Engineer: The target is hydroxymyristoyl-ACP dehydratase from Burkholderiaceae.

Target sequence: MMTVTGGARCVIRDTVDASHAAIPGHFPGHPVVPAVVLLERVSRAVAQSYAGAAITRIEHVKFVEVLRPGEPFEIVLSIDDDIVSFQCAKDAGSLFASGRLRAEVNAA

Starting minibinder: MDIFDYMRLADDSVLLEPNNEISADVEDLGDGKLRFTLRVRNTKTKKIRTYVLTITVDEDGKVLYYSIRYTEKKE

Predicted starting complex, target first:
């Protein structure tokens, strides 16, 4: 549910399929989801929640543990003006990534 | 044209090391040139790797070519 001006909170469930083009080469026998793939999913979630938005700056992002293909996870977004805060957690409840980004809206 | 396209050019394997902290920005230098800076800090080893890309784009924003350099320091 969208909240009033000054902030919005969204929860998006996702997974990165083992067939994703970025998974080969990272690493045979021990596939992991590269950081850029995870962050592209965050960016897509932002664009779905805020039409025309694109990420233009990474203020900071912290990684705690790897994400493997097929693992379900949630992205929790908080958007206030051009500041996007996010947290990513697996179904077991463990937080594996978080950060703060800057977005620009290219409204027509 | 999302900042993560440039991050992929610099280093697409960053999440392979837990305890990494990242920041990044893009600066418009004019004349179709951009500077992308990516900082990766490992909180256990205290090493900071800084990638600096100078990127040339065409009128549609497509990357024509880029140069990359990086340094690594212990904090």
């Amino acid at each position: 549910m969208m909240t009033v001006t000054g902030g919005a909170r969204c929860v998006i469930r996702d997974t990165v399929d083992a067939s994703h083009a970025a998974i080969p080469g990272h690493f045979p026998g021990h596939p992991v989801v590269p950081a850029v793939v995870l962050l592209e999913r965050v960016s897509r979630a932002v664009a779905q929640s805020y039409a025309g938005a694109a990420i233009t700056r990474i203020e900071h992002v912290k990684f705690v543990e790897v994400l493997r293909p097929g693992e379900p996870f949630e992205i929790v977004l908080s958007i206030d003006d051009d500041i996007v805060s996010f947290q990513c957690a697996k179904d077991a409840g463990s937080l594996f990534a978080s950060g703060r980004l800057r977005a620009e809206v290219n409204a027509a | 044209m999302d900042i993560f396209d440039y991050m992929r050019l610099a280093d697409d394997s960053v999440l392979l090391e837990p305890n990494n902290e990242i920041s990044a920005d893009v600066e418009d230098l004019g004349d179709g040139k951009l500077r992308f800076t990516l900082r990766v800090r490992n909180t256990k080893t205290k090493k900071i790797r800084t990638y600096v890309l100078t990127i040339t784009v065409d009128e549609d924003g497509k990357v024509l070519y880029y140069s990359i350099r990086y340094t690594e320091k212990k904090e």

Analyst: Every structure and outcome here is computed by a prediction model, not measured in an assay.

Engineer: The first trial combines D12W, L16A and S23A. Binder loop residues D12 and L16 have little target contact, and strand residue S23 only grazes target I58 and E59. Does this make the binder stick better?

Analyst: No, predicted binding stays roughly where it was. W12 meets target V36 and A16 meets H26, F27 and P34, but binder D2 loses its hydrogen bond to target S43. Gains and losses may cancel, and the starting design stays.

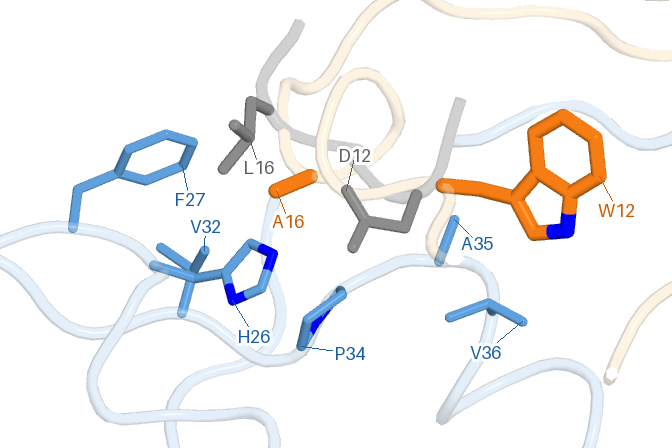
L16A and D12W near target H26, F27, P34 and V36, with old side chains gray, new ones orange and target residues blue. Throughout, dashed lines are the polar contacts of just the one model drawn; some don't hold up in repeat predictions, and the text doesn't count them.

Engineer: Binder I3, in the first helix, rests against target I55, T56 and R57, with a backbone hydrogen bond to I55. Should I3Y keep, gain or lose binding?

Analyst: It is predicted to lose a great deal. Tyrosine hydrogen-bonds to the target's I58 backbone but gives up I55, and binder F4 leaves I58. The larger ring probably unseats the helix.

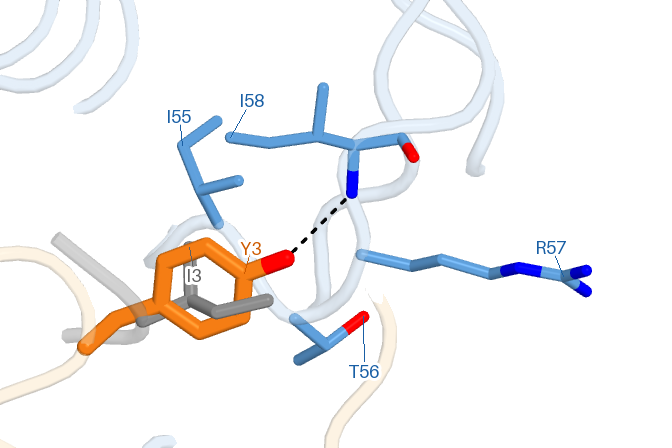
I3Y with target I55, T56, R57 and I58.

Engineer: Binder I22 lies against target I58 and F63, and its strand pairs with the V61 backbone. Is I22K worth pursuing?

Analyst: No, predicted binding is far worse, with no reliable placement of the binder. Burying a charge among those hydrophobic side chains is probably too costly.

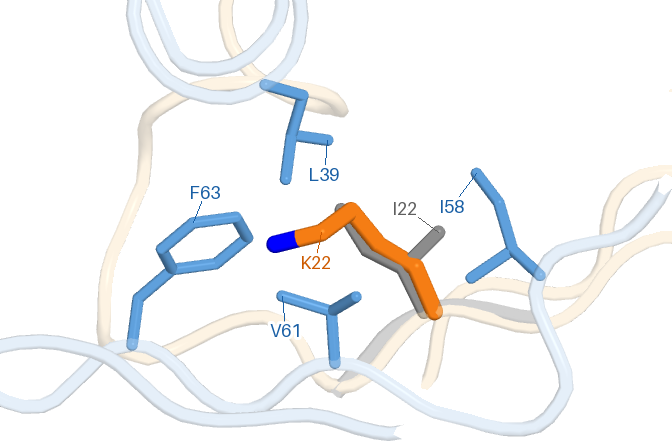
I22K laid onto the earlier pose, with target L39, I58, V61 and F63.

Engineer: Binder loop residue L15 only brushes target P34, A35 and F63. Does L15A improve binding?

Analyst: No, the prediction is about level. Alanine still grazes target A35 and F63, so the leucine seems to contribute little.

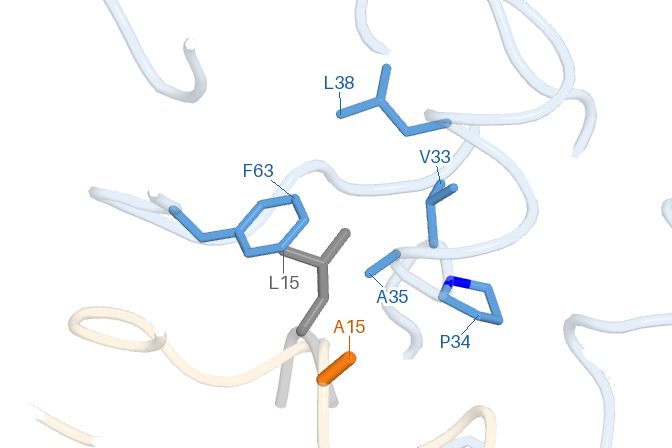
L15A with target P34, A35 and F63.

Engineer: Binder helix residue R8 leans on target V36 and forms a salt bridge with E40. What is expected of R8A?

Analyst: It is likely to lose binding. Alanine hardly reaches target V36 and cannot pair with E40. Arginine probably suits this spot by offering both a greasy stem and a positive tip.

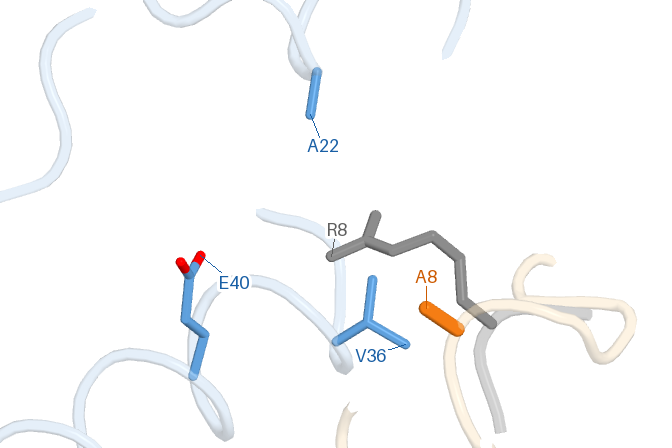
R8A with target V36 and E40.

Engineer: Is E21D worth pursuing, given that binder strand residue E21 lies along target K62?

Analyst: No, it is predicted to bind worse. Aspartate scarcely reaches target K62, and binder I22 loses contact with target I58. The charge is unchanged, so length or glutamate's better fit in strands may matter.

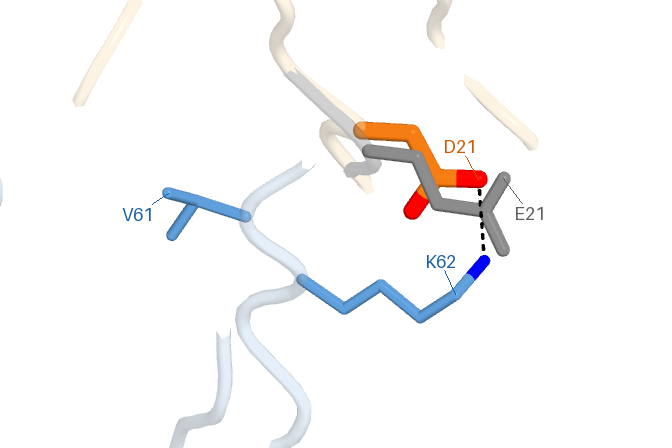
E21D with target V61 and K62.

Engineer: Binder I3 touches target I55 through R57, M7 touches L39, and I22 touches I58 and F63. Do I3V, M7F and I22V together help?

Analyst: No, modelled binding is far worse. V3 and F7 both reach target I58, but V22 leaves it, and binder R8 loses its salt bridge. The repacking may shift the helix, though no single substitution can be blamed.

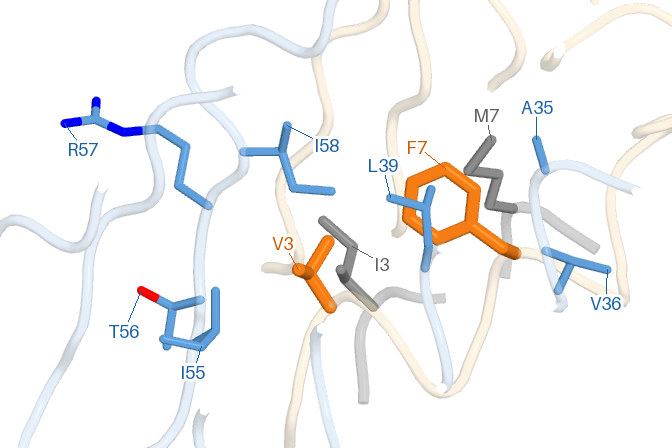
I3V and M7F with target V36, L39, I55 and I58.

Engineer: On the binder strand, E21 touches target K62, I22 touches I58 and F63, and A24 both touches I58 and bonds to its backbone. How should E21L, I22V and A24M fare together?

Analyst: A large loss is predicted, and the binding position becomes uncertain. Shrinking one side chain beside target I58 while enlarging another may spoil the fit, but the effects cannot be separated.

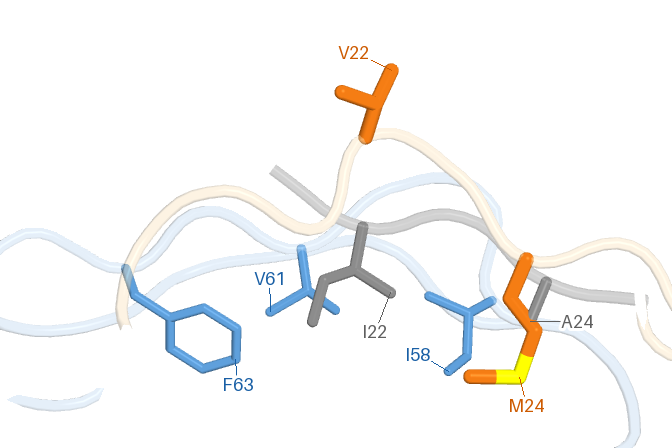
I22V and A24M laid onto the earlier pose, with target I58, V61 and F63.

Engineer: Is I22T with D25N worth pursuing? Binder I22 covers target I58 and F63, while strand residue D25 rests against R57.

Analyst: No, it is expected to bind far worse, with no dependable complex. Threonine's hydroxyl plausibly suits the hydrophobic patch poorly, although D25N may contribute.

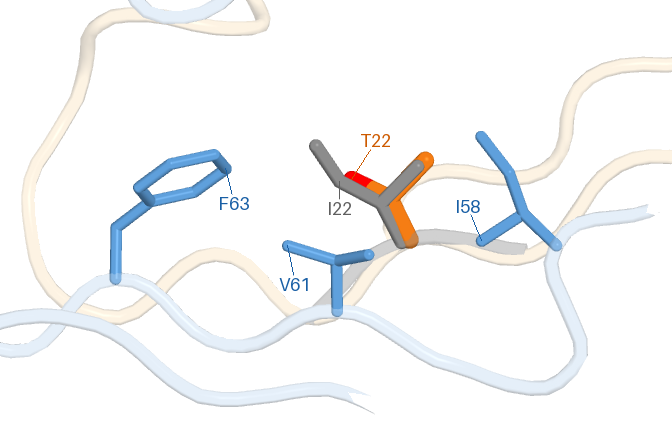
I22T with target I58, V61 and F63.

Engineer: Binder helix residue F4 sits against target L39, S43, I55 and I58. Does F4L make the binder stick better?

Analyst: Yes, predicted binding improves, making this the best design so far. Leucine touches just target L39 and E40, while binder L16 gains target P34 and I22 gains V61. A smaller hydrophobe may let the rest of the binder settle closer.

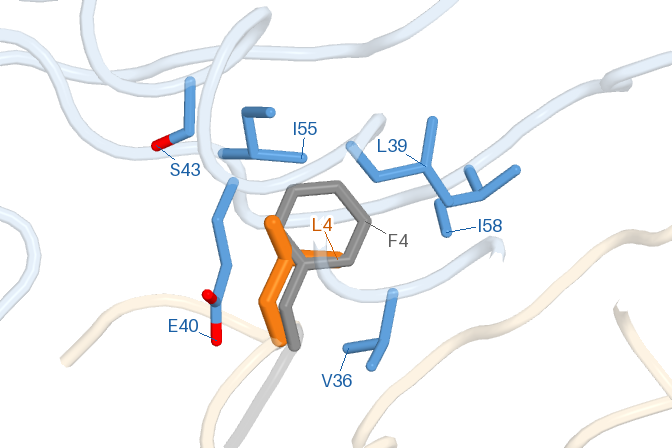
F4L with target L39, E40, S43, I55 and I58.

Engineer: With F4L carried forward, binder D25 still rests against target R57. Should D25R keep, gain or lose binding?

Analyst: It is likely to keep it, so the best design so far stands. Arginine still lies against target R57 despite their like charges, suggesting that charge matters little here.

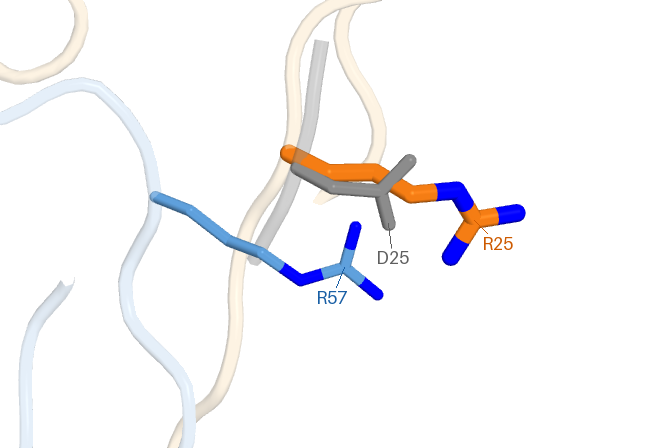
D25R with target R57.

Engineer: Binder A24 meets target I58 through both side chain and backbone. Is A24G worth pursuing?

Analyst: No, computed binding is worse. The backbone hydrogen bond survives, but neither G24 nor binder I22 packs against target I58. Losing the methyl group and adding flexibility probably loosens the strand.

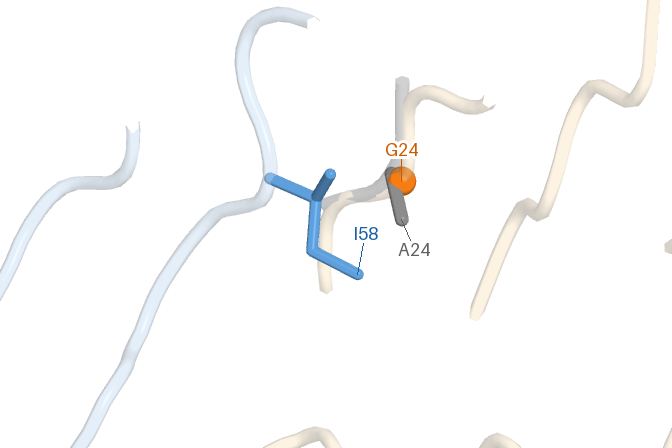
A24G with target I58.

Engineer: Binder N20 makes a backbone hydrogen bond with target F63, and A24 sits against I58. Does N20A with A24G help?

Analyst: No, this is also predicted to bind worse. Both backbone bonds remain, but the strand's packing against target I58 disappears again. A24G could explain the loss, with no evident rescue from N20A.

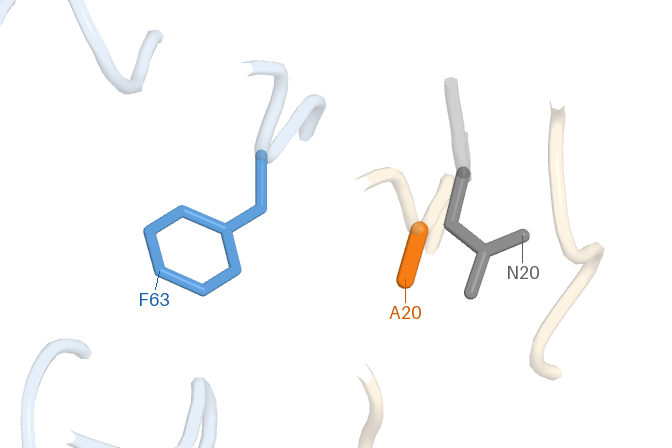
N20A with target F63.

Engineer: Binder L15 grazes target A35 and F63, I22 contacts I58, V61 and F63, and D25 contacts R57. What is expected from L15T, I22L and D25R together?

Analyst: Much weaker predicted binding, without a trustworthy pose. D25R alone is neutral and position 15 tolerates alanine, so I22L is the main suspect. Isoleucine's shape may matter as well as its hydrophobicity.

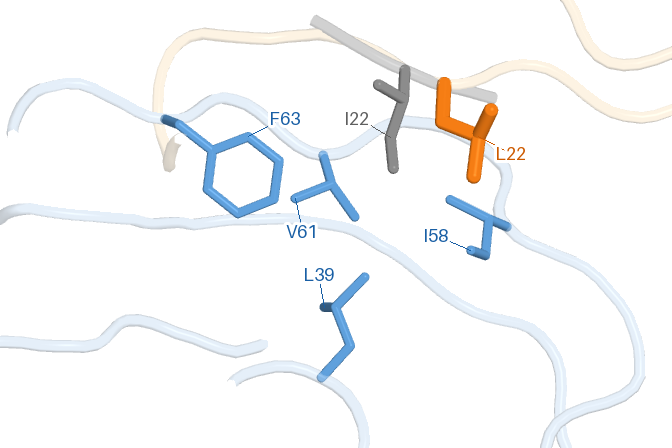
I22L laid onto the earlier pose, with target L39, I58, V61 and F63.

Engineer: Binder E21 now hydrogen-bonds to target H60 and lies against H60 and K62, while strand residue V26 skims T56. Is E21Y with V26S worth pursuing?

Analyst: No, predicted binding falls steeply and the pose is unresolved. Tyrosine may disrupt the contact with target H60, or serine may destabilize the binder's strand.

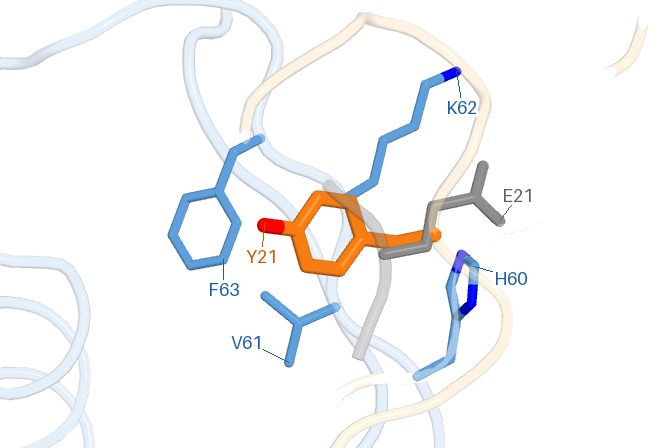
E21Y with target H60, V61, K62 and F63.

Engineer: Binder L16 now nestles among target H26, F27, V32, P34 and A35, and A24 adjoins I58. Do L16K and A24F improve binding?

Analyst: No, the prediction is far worse, with no clear docking arrangement. Lysine brings charge to a mostly nonpolar surface, and phenylalanine may crowd the strand pairing. Either could be responsible.

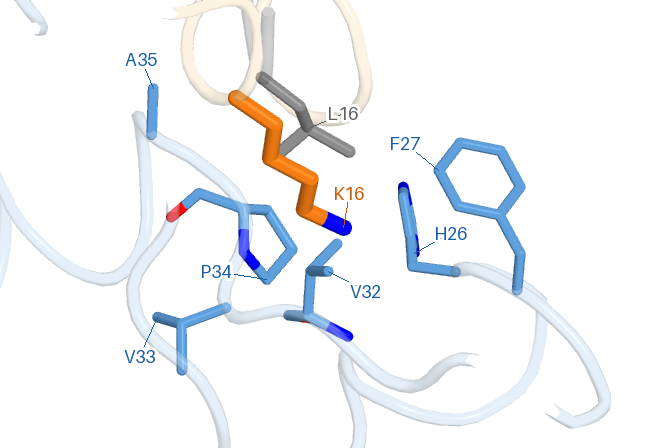
L16K laid onto the earlier pose, with target H26, F27, V32, P34 and A35.

Engineer: In the binder's loops, D2 hydrogen-bonds to target S43 and the I55 backbone, E17 grazes F63, and P18 touches E65 and V66. Should D2F, E17M and P18A together keep, gain or lose binding?

Analyst: They are likely to gain it, giving the best design so far. F2 has no lasting target contact and A18 keeps E65, while M17 reaches target P34, A35, L38, F63 and L67. Filling that hydrophobic pocket is a plausible reason, though E17M is not tested alone.

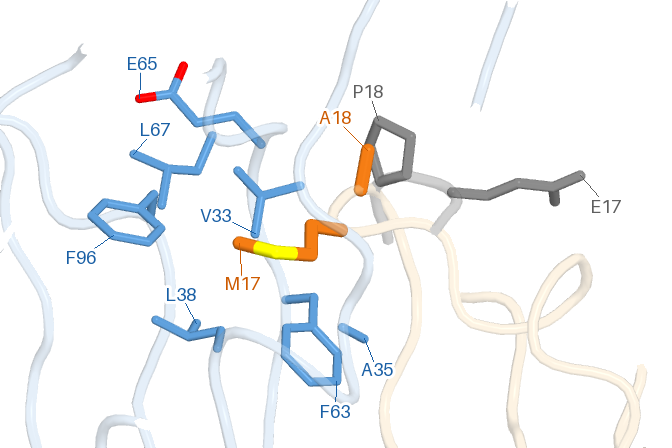
E17M and P18A, with the old binder laid onto the new pose, near target A35, L38, F63, E65 and L67.

Engineer: On that design, binder M7 touches target V36 and L39, M17 fills its pocket, and E21 contacts H60 and K62. Is the combination M7T, M17F and E21N worth pursuing?

Analyst: No, it is predicted to bind far worse and finds no convincing position. Threonine offers less hydrophobic surface, phenylalanine is more rigid and asparagine is shorter, so several contacts may suffer at once.

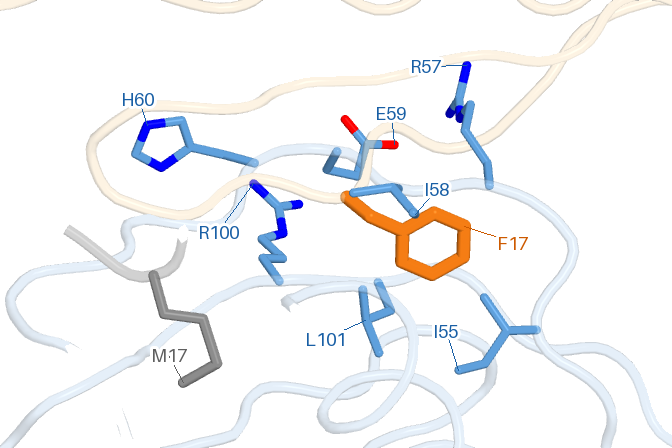
M17F laid onto the earlier pose, with target residues including I55, R57, I58 and H60.

Engineer: At the binder's N-terminus, M1 touches target I55, and D25 still meets R57. Do M1S and D25A make the binder stick better?

Analyst: Yes, predicted binding improves, and both are kept. S1 only grazes target I55, and A25 stays against R57. These contacts do not explain the gain, and neither substitution is isolated.

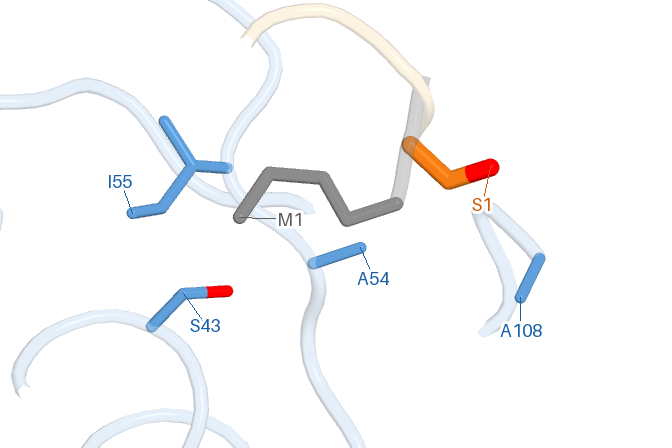
M1S with target S43, A54 and I55.

Engineer: Which design is best overall?

Analyst: The one carrying M1S, D2F, F4L, E17M, P18A and D25A. It is predicted to bind far better than the start, with a confidently modelled interface.

Final sequence: SFILDYMRLADDSVLLMANNEISAAVEDLGDGKLRFTLRVRNTKTKKIRTYVLTITVDEDGKVLYYSIRYTEKKE

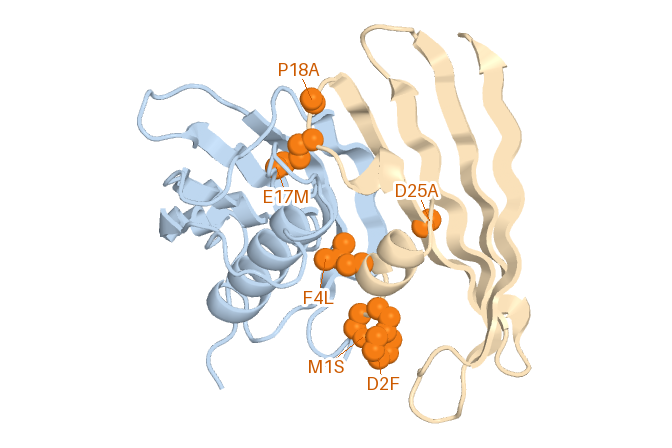
The whole final complex, with the target pale blue, the binder pale orange and side chains that differ from the start as orange spheres.

Engineer: What does this target want from a binder?

Analyst: The predictions favor a strand whose backbone pairs with target I58, V61 and F63. On that strand, they favor isoleucine at binder position 22 against the hydrophobic patch, alanine at 24 against target I58, and glutamate at 21 reaching H60 and K62.

On the binder's helix, they favor I3 beside target I55, L4 and M7 over L39, and R8 paired with E40. In the loop, the best designs place M17 against target A35, L38, F63 and L67. Binder positions 15 and 25 appear more tolerant.

The predictions argue against aromatic bulk at binder position 3, shorter side chains at 8 and 21, and glycine at 24. Large residues at 24 also fare badly, though only in combinations. Every variant replacing I22 is predicted to bind far worse, with lysine the only replacement tested alone.